# Nanobody design against a Streptobacillus felis toxin 50 domain

A helical leucine, flanked by lysines and a glutamate, marked the chosen site on the bacterial toxin 50 domain-containing protein from Streptobacillus felis. The binder was a 117-residue nanobody, numbered sequentially rather than by an antibody scheme. Every structure and binding outcome described here was computed, and none was measured.

Target sequence: MRELSKKEVKIKYSKNEFNKLQKLDNKTKIRKIESVDSLESAKKFFLERVRPETINKMENGAITGVGYNGETYTIRDYSKMGDQPVTIDINGNGFSNNKIKFIKK

Starting nanobody: QVQLVESGGGLVQAGGSLRLSCAASGIPNDFDIRAWYRQDPGKQRALVARIFENGETNYDDSVKGRFTISRDNAKNTVHLQMNSLKPEDTAVYYCNAVEVKEFQTYWGQGTQVTVSS

Predicted complex (target, then binder):
């Protein structure tokens, strides 16, 4: 039996970690993550950081979840956004409408 | 329809080992996150170990170095190897899967692990 990767993925996400992301358009509250599959990247980012029992599909098509530090993540209804980047909004626990845009490389 | 079936729980003396297994059927897409949670009476379920499709893992600090999560994609099965067990590890352990495409979450029925001193 081979031991799996011991790469540590932080369950708790903080403003400090958010601030390490590259700014979008010189805005401190809007960061970007670039990947070849931006939708998959956004989904994984969300799922890695939210408590699975808190995932809620809203009537407007948004999906929300609560992080391990109590912050709320919202992934917007990407099915209606056309070519716009998938966006995750973060609120609570020191976050105030902070955003991550997932950009296709 | 998704079904998760846990096995391998039971009674073991402190210092012993158990291997939990979770067989999944009906998972409809290419990407998932698999995990083991524990539940103590009157508390919310707490993450013990999590494994992603790419093999990356997370562990609660209390089990690092003692527990190992692994997945066998050919059998659609996830395992939790629990070594150096302590009485504090006594709990009901739940298998969890998160289906990434539609953000669906699934839970097994739970398996009791009891560690006697």
């Amino acid at each position: 039996m081979r031991e799996l990767s011991k790469k540590e993925v932080k369950i708790k996400y903080s403003k400090n970690e958010f601030n390490k992301l590259q700014k979008l358009d010189n805005k401190t509250k809007i960061r970007k993550i670039e990947s070849v599959d931006s939708l998959e990247s956004a989904k994984k980012f969300f799922l890695e950081r939210v408590r699975p029992e808190t995932i809620n599909k809203m009537e407007n098509g948004a999906i929300t979840g609560v992080g391990y530090n109590g912050e709320t993540y919202t992934i917007r209804d990407y099915s209606k956004m056309g070519d716009q980047p998938v966006t995750i909004d973060i609120n609570g626990n020191g976050f105030s409408n902070n955003k991550i845009k997932f950009i296709k490389k | 329809q998704v079904q998760l079936v846990e096995s391998g729980g039971g009674l073991v003396q402190a210092g012993g080992s158990l291997r939990l297994s979770c067989a999944a059927s009906g998972i409809p897409n290419d990407f998932d996150i698999r995990a083991w949670y524990r539940q103590d009476p009157g508390k919310q379920r707490a993450l013990v170990a999590r494994i992603f499709e790419n093999g990356e893992t997370n562990y609660d600090d209390s089990v690092k170095g003692r527990f190992t999560i692994s997945r066998d994609n050919a059998k659609n099965t996830v395992h939790l190897q629990m070594n150096s067990l302590k009485p504090e590890d006594t709990a009901v352990y739940y298998c969890n899967a998160v289906e990434v495409k539609e953000f669906q979450t699934y839970w097994g029925q739970g398996t009791q692990v009891t560690v006697s001193s």

In the starting model, the nanobody's CDR3 loop lay against the target's Lys43, Phe46 and Leu47, while CDR2 met Glu48 and the stretch from Ser5 to Ile11. All swaps were in the nanobody, and each variant was made from and compared with the running best, initially the starting design.

## CDR3 beside the target helix

Swapping glutamine 104 to alanine left predicted affinity about the same. The glutamine had only grazed the target's Lys57, and alanine made no lasting contact, so there was apparently little to lose. The swap was not kept.

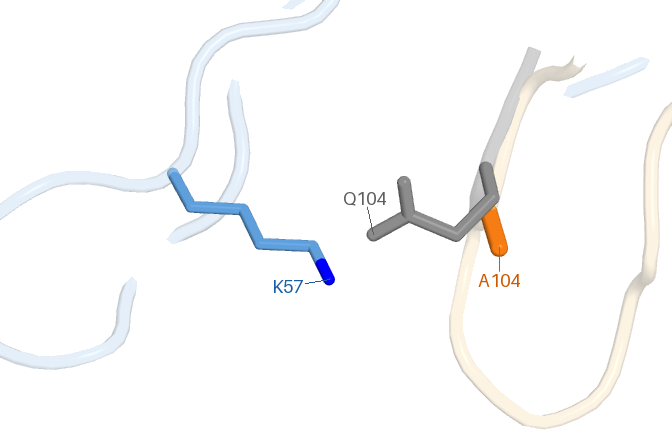
Glutamine 104 to alanine near the target's Lys57, with the old side chain gray, the new one orange and target residues blue. Each close-up shows one of several predicted models, with close polar atoms joined by dashes; a bond that most other predictions lack is treated as absent in the text.

Valine 98 to tyrosine was predicted to diminish binding sharply. Valine had rested against the target's Leu47, whereas the tyrosine variant could not be placed reliably on the target. The aromatic ring was probably too bulky for that space.

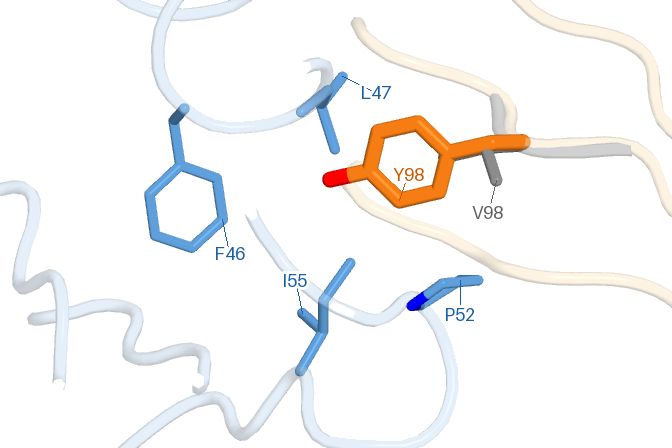
Valine 98 to tyrosine, laid onto the earlier pose, with the target's Phe46, Leu47, Pro52 and Ile55.

## CDR2 and its neighbours around Glu48

With phenylalanine 52 changed to alanine, the prediction came out level, and the starting design stayed. The ring's contact with the target's Glu48 disappeared, as did that of the nanobody's Asn58 with Val9, while the nanobody's framework Leu47 gained one with the target's Tyr68. The ring seemed dispensable.

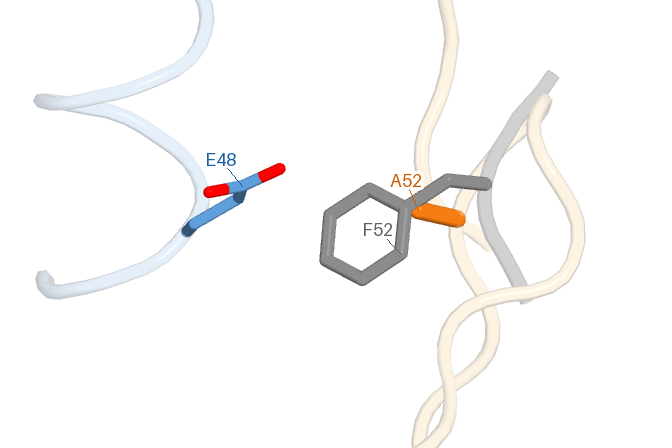
Phenylalanine 52 to alanine beside the target's Glu48.

Changing phenylalanine 52 to tyrosine gave much lower predicted affinity. Where phenylalanine had leaned on the target's Glu48, tyrosine left the model without a dependable binding position. Its added hydroxyl may have been poorly accommodated, though the contacts did not show why.

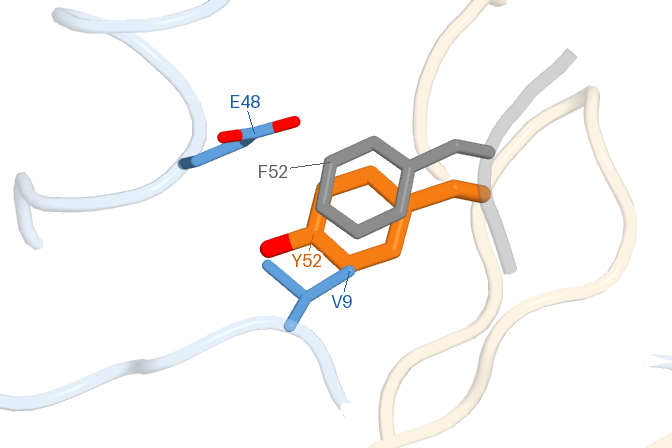
Phenylalanine 52 to tyrosine with the target's Val9 and Glu48.

A variant combining glycine 55 to phenylalanine, glutamate 56 to methionine and, in CDR3, threonine 105 to lysine came out behind in the prediction. Originally Gly55 had skimmed the target's Leu4 and Ser5, Glu56 had formed a salt bridge with Lys7, and Thr105 had touched Pro52. The new complex was uncertain. Lost charge pairing or added bulk could each have been responsible.

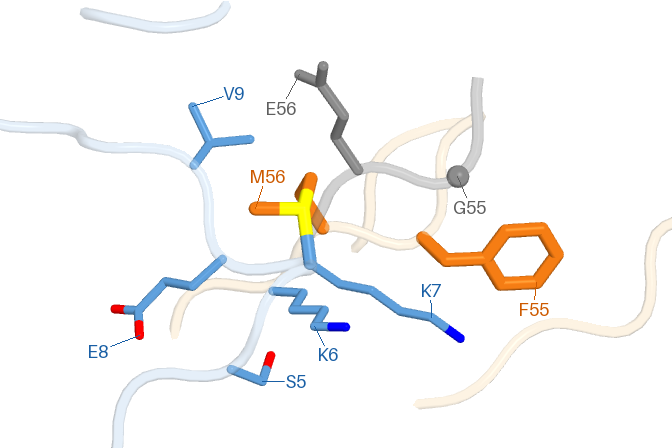
Glycine 55 to phenylalanine and glutamate 56 to methionine along the target's Ser5 to Val9.

The modelled interface deteriorated badly with glutamate 53 to serine plus asparagine 58 to isoleucine. Glu53 had had no stable partner, but Asn58 had touched the target's Val9 and Ile11 and hydrogen-bonded to the Val9 backbone. Isoleucine's side chain cannot make that bond, although with no trustworthy placement of the variant, neither swap could be singled out.

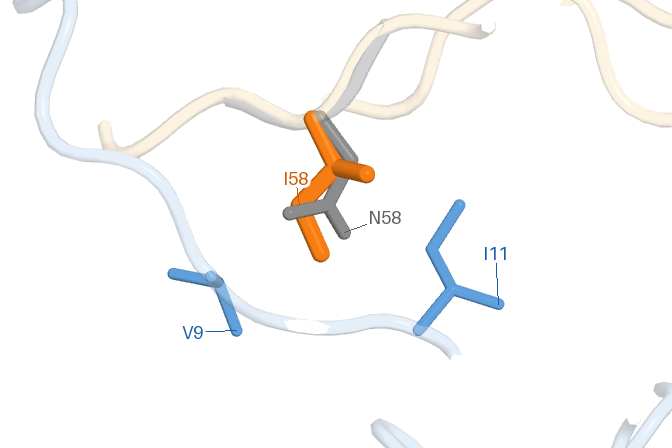
Asparagine 58 to isoleucine, laid onto the earlier pose, with the target's Val9 and Ile11.

Glutamate 53 to aspartate, paired with valine 98 to leucine in CDR3, made no appreciable difference to predicted binding. Asp53 gained a salt bridge with the target's Lys44. Leu98, however, only brushed the target's Leu47, Pro52 and Ile55, and the nanobody's Phe103 lost contact with Tyr78. Gains and losses may have cancelled, and the pair was set aside.

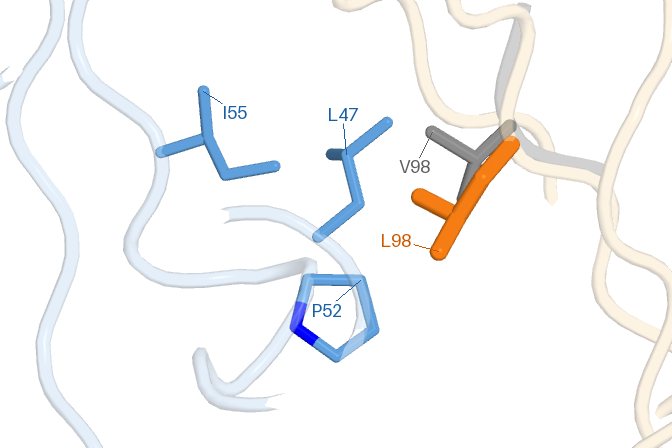
Valine 98 to leucine among the target's Leu47, Pro52 and Ile55.

Together, arginine 50 to tryptophan, glycine 55 to glutamate and asparagine 58 to methionine put the design far behind in the prediction. Arg50 had lain against the target's Glu48 and hydrogen-bonded to its backbone, Asn58 had bonded to the Val9 backbone, and Gly55 had made only slight contact. No reliable complex emerged, plausibly because two polar anchors were replaced at once.

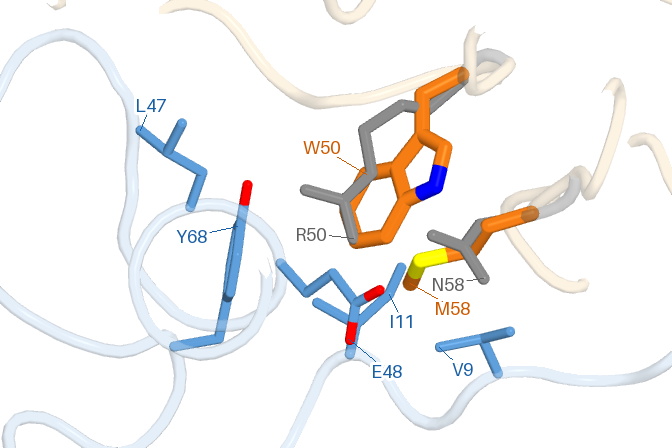
Arginine 50 to tryptophan and asparagine 58 to methionine, laid onto the earlier pose, near the target's Val9, Ile11 and Glu48.

## Both loops, from Lys43 to Pro52

Threonine 57 to leucine in CDR2, with valine 100 to isoleucine and threonine 105 to alanine in CDR3, was predicted to boost binding. Leu57 gave up a hydrogen bond to the target's Ser5 backbone and merely skirted Lys7 and Glu8. Ile100 still covered the target's Lys43 and Leu47, and Ala105 still met Pro52.

Elsewhere, the nanobody's Glu53 gained a salt bridge with Lys44, Val98 reached Pro52, and Gln104 hydrogen-bonded to Lys57. This suggested a better overall seating, with no single swap identifiable as the cause. The variant became the running best.

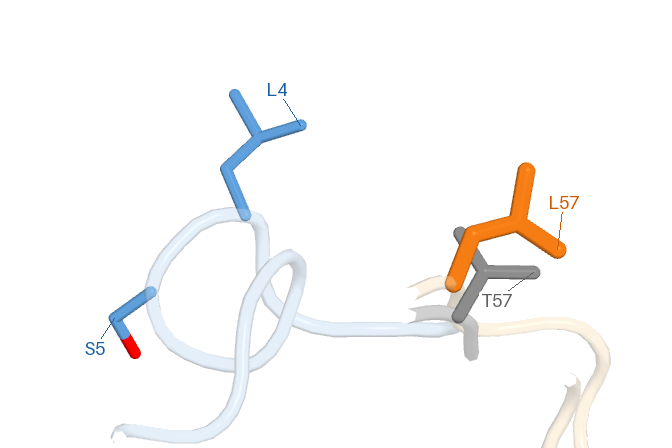
Threonine 57 to leucine near the target's Leu4 and Ser5.

Predicted affinity was far lower after arginine 50 to serine and phenylalanine 52 to valine. Arg50 had bonded to the target's Glu48 backbone and Phe52 had touched Val9 and Glu48, but the variant found no convincing position. Since alanine had been tolerated at 52 earlier, losing the arginine's reach was the likelier cause, though unproven.

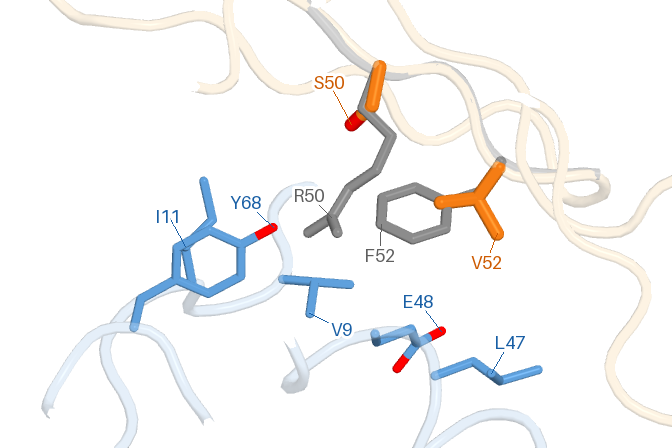
Arginine 50 to serine and phenylalanine 52 to valine, laid onto the earlier pose, near the target's Val9, Ile11 and Glu48.

Lysine 101 to proline, in CDR3, made the modelled interface deteriorate severely. Lys101 had formed a backbone hydrogen bond with the target's Lys43, and with proline the binding geometry became uncertain. Proline lacks an amide hydrogen and restricts the backbone, so it may have disrupted the bond or the loop's shape.

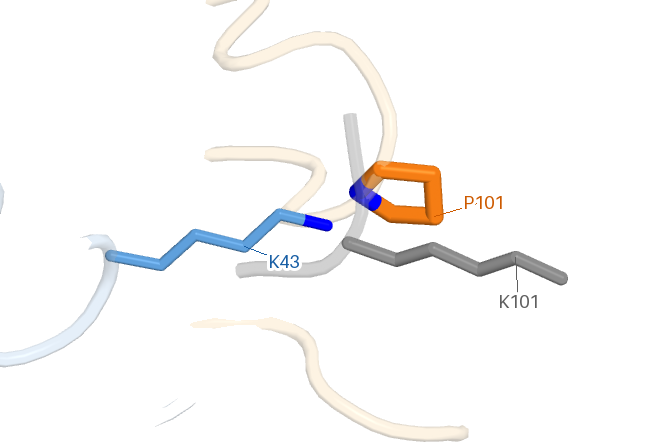
Lysine 101 to proline beside the target's Lys43.

Phenylalanine 103 to valine, also in CDR3, came out far ahead in the prediction. Valine kept the ring's contacts with the target's Lys43, Phe46, Leu47 and Ile63, dropping only Ile75. The nanobody's framework Trp107 gained contact with Pro52, while Ile33 in CDR1 lost the target's Leu47. A smaller hydrophobic side chain probably let the loop settle more comfortably into this pocket. This became the running best.

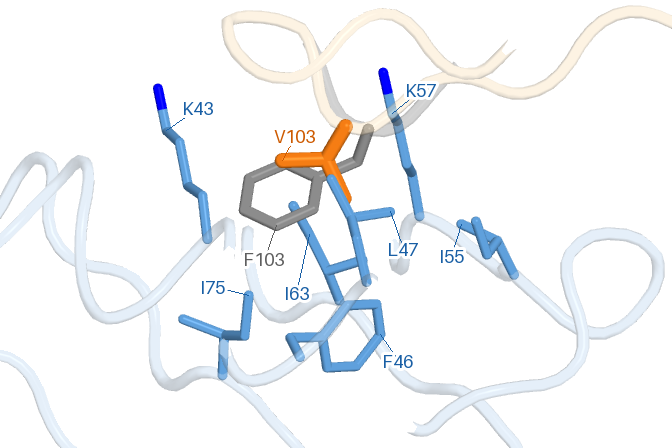
Phenylalanine 103 to valine among target residues including Lys43, Phe46, Leu47, Ile63 and Ile75.

## The CDR2 rim and the CDR3 pocket

Three CDR2 swaps, phenylalanine 52 to arginine, asparagine 54 to aspartate and leucine 57 to alanine, left predicted affinity essentially unchanged. Arg52 formed a salt bridge with the target's Glu48 but lacked the ring's Val9 contact. Positions 54 and 57 lost their faint contacts, and the nanobody's Ile33 regained the target's Leu47. The new charge pair brought no evident net benefit, and none of the swaps was kept.

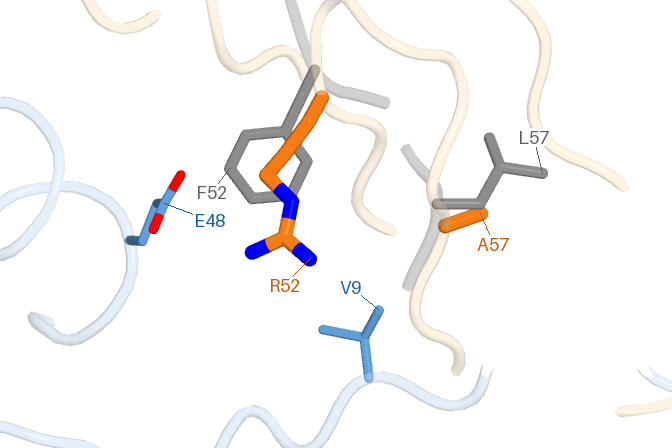
Phenylalanine 52 to arginine and leucine 57 to alanine, with the target's Val9 and Glu48.

Asparagine 58 to isoleucine with lysine 101 to glutamate was predicted to diminish binding. Ile58 touched the target's Lys7 and Ile11 but lost the Val9 backbone bond. Glu101 kept its backbone bond to Lys43 and added a salt bridge. The nanobody's Arg50 gained a hydrogen bond to Tyr68, but its Phe52 lost Val9 and its Glu53 came close to the target's like-charged Glu48. Those CDR2 costs may have outweighed the gains.

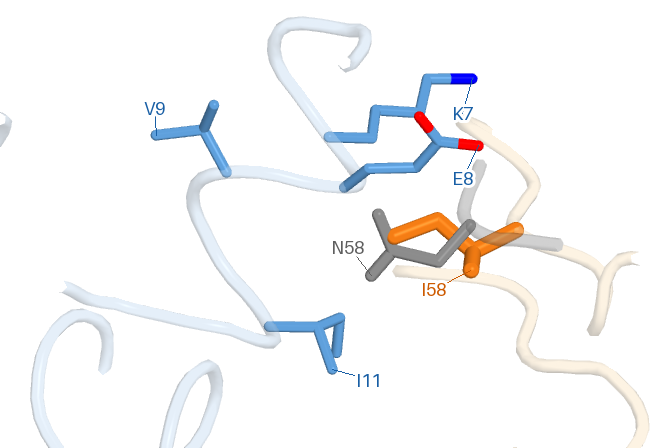
Asparagine 58 to isoleucine beside the target's Lys7, Glu8, Val9 and Ile11.

With leucine 57 to methionine and valine 103 to leucine, predicted affinity was much lower. Met57 stayed peripheral, near the target's Lys7, and Leu103 met the same pocket residues as valine, so the contacts did not explain the drop. Crowding at 103 would fit the earlier phenylalanine result, but that swap was not isolated here.

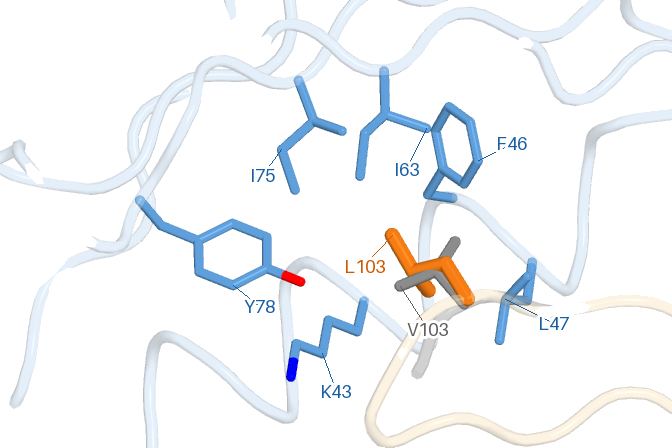
Valine 103 to leucine with the target's Lys43, Phe46, Leu47, Ile63, Ile75 and Tyr78.

The modelled interface improved with asparagine 58 to aspartate and valine 98 to leucine. Asp58 lost the bond to the target's Val9 and only grazed Ile11, so that bond was evidently not essential. Leu98 spanned the target's Leu47 and Pro52, where valine had met only Leu47, and the nanobody's Glu53 settled against Lys44. Fuller hydrophobic coverage may have helped, although Leu98 had brought no gain in its earlier pairing. Both swaps entered the running best.

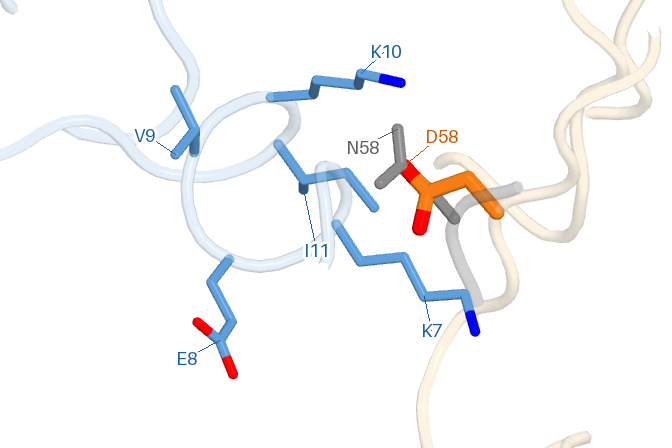
Asparagine 58 to aspartate along the target's Lys7 to Ile11.

Isoleucine 100 to tyrosine plus lysine 101 to serine came out behind in the prediction. Ile100 had covered the target's Lys43, Lys44 and Leu47, whereas tyrosine lost Lys43. Ser101 preserved the backbone bond. The ring may have fitted the helix less well, but a contribution from serine could not be excluded.

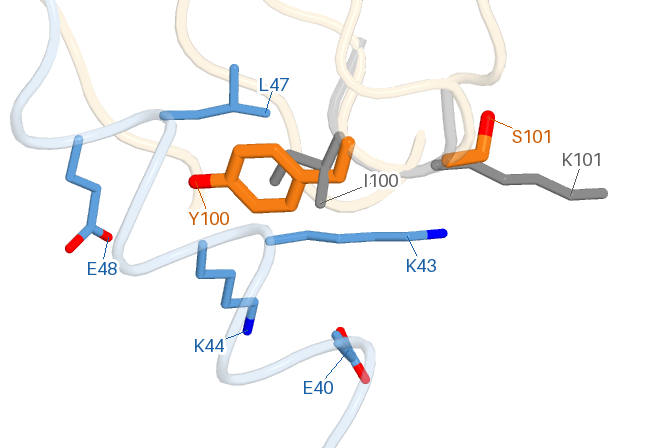
Isoleucine 100 to tyrosine and lysine 101 to serine against the target's Glu40, Lys43, Lys44, Leu47 and Glu48.

## The whole interface

The best design overall carried Leu57, Asp58, Leu98, Ile100, Val103 and Ala105. Its predicted affinity was far higher than the starting design's, and its interface was modelled with confidence.

Final nanobody: QVQLVESGGGLVQAGGSLRLSCAASGIPNDFDIRAWYRQDPGKQRALVARIFENGELDYDDSVKGRFTISRDNAKNTVHLQMNSLKPEDTAVYYCNALEIKEVQAYWGQGTQVTVSS

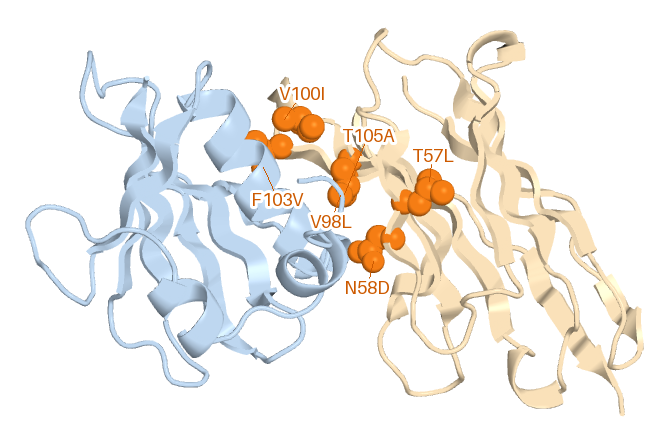
The final complex, with the target pale blue, the nanobody pale orange and side chains that differ from the start as orange spheres.

The predictions favored modest aliphatic side chains in CDR3 around the target's Leu47. The clearest case was valine at nanobody position 103, facing Phe46 and Ile63. Leucine at 98 and isoleucine at 100 completed that cover, while the nanobody's Tyr37, Ala105 and Trp107 surrounded the target's Pro52.

Polar contacts framed this core. The favored design kept Arg50 bonded to the target's Glu48 backbone, Glu53 paired with Lys44, backbone bonds from positions 101 and 102 to Lys43 and Lys57, and a hydrogen bond from Gln104 to Lys57. Extra salt bridges did not reliably improve the predictions.

Single swaps argued against tyrosine at nanobody positions 52 and 98, proline at 101 and phenylalanine at 103. Combined swaps argued, less firmly, against replacing Arg50 and against isoleucine at 58, tyrosine at 100 or leucine at 103.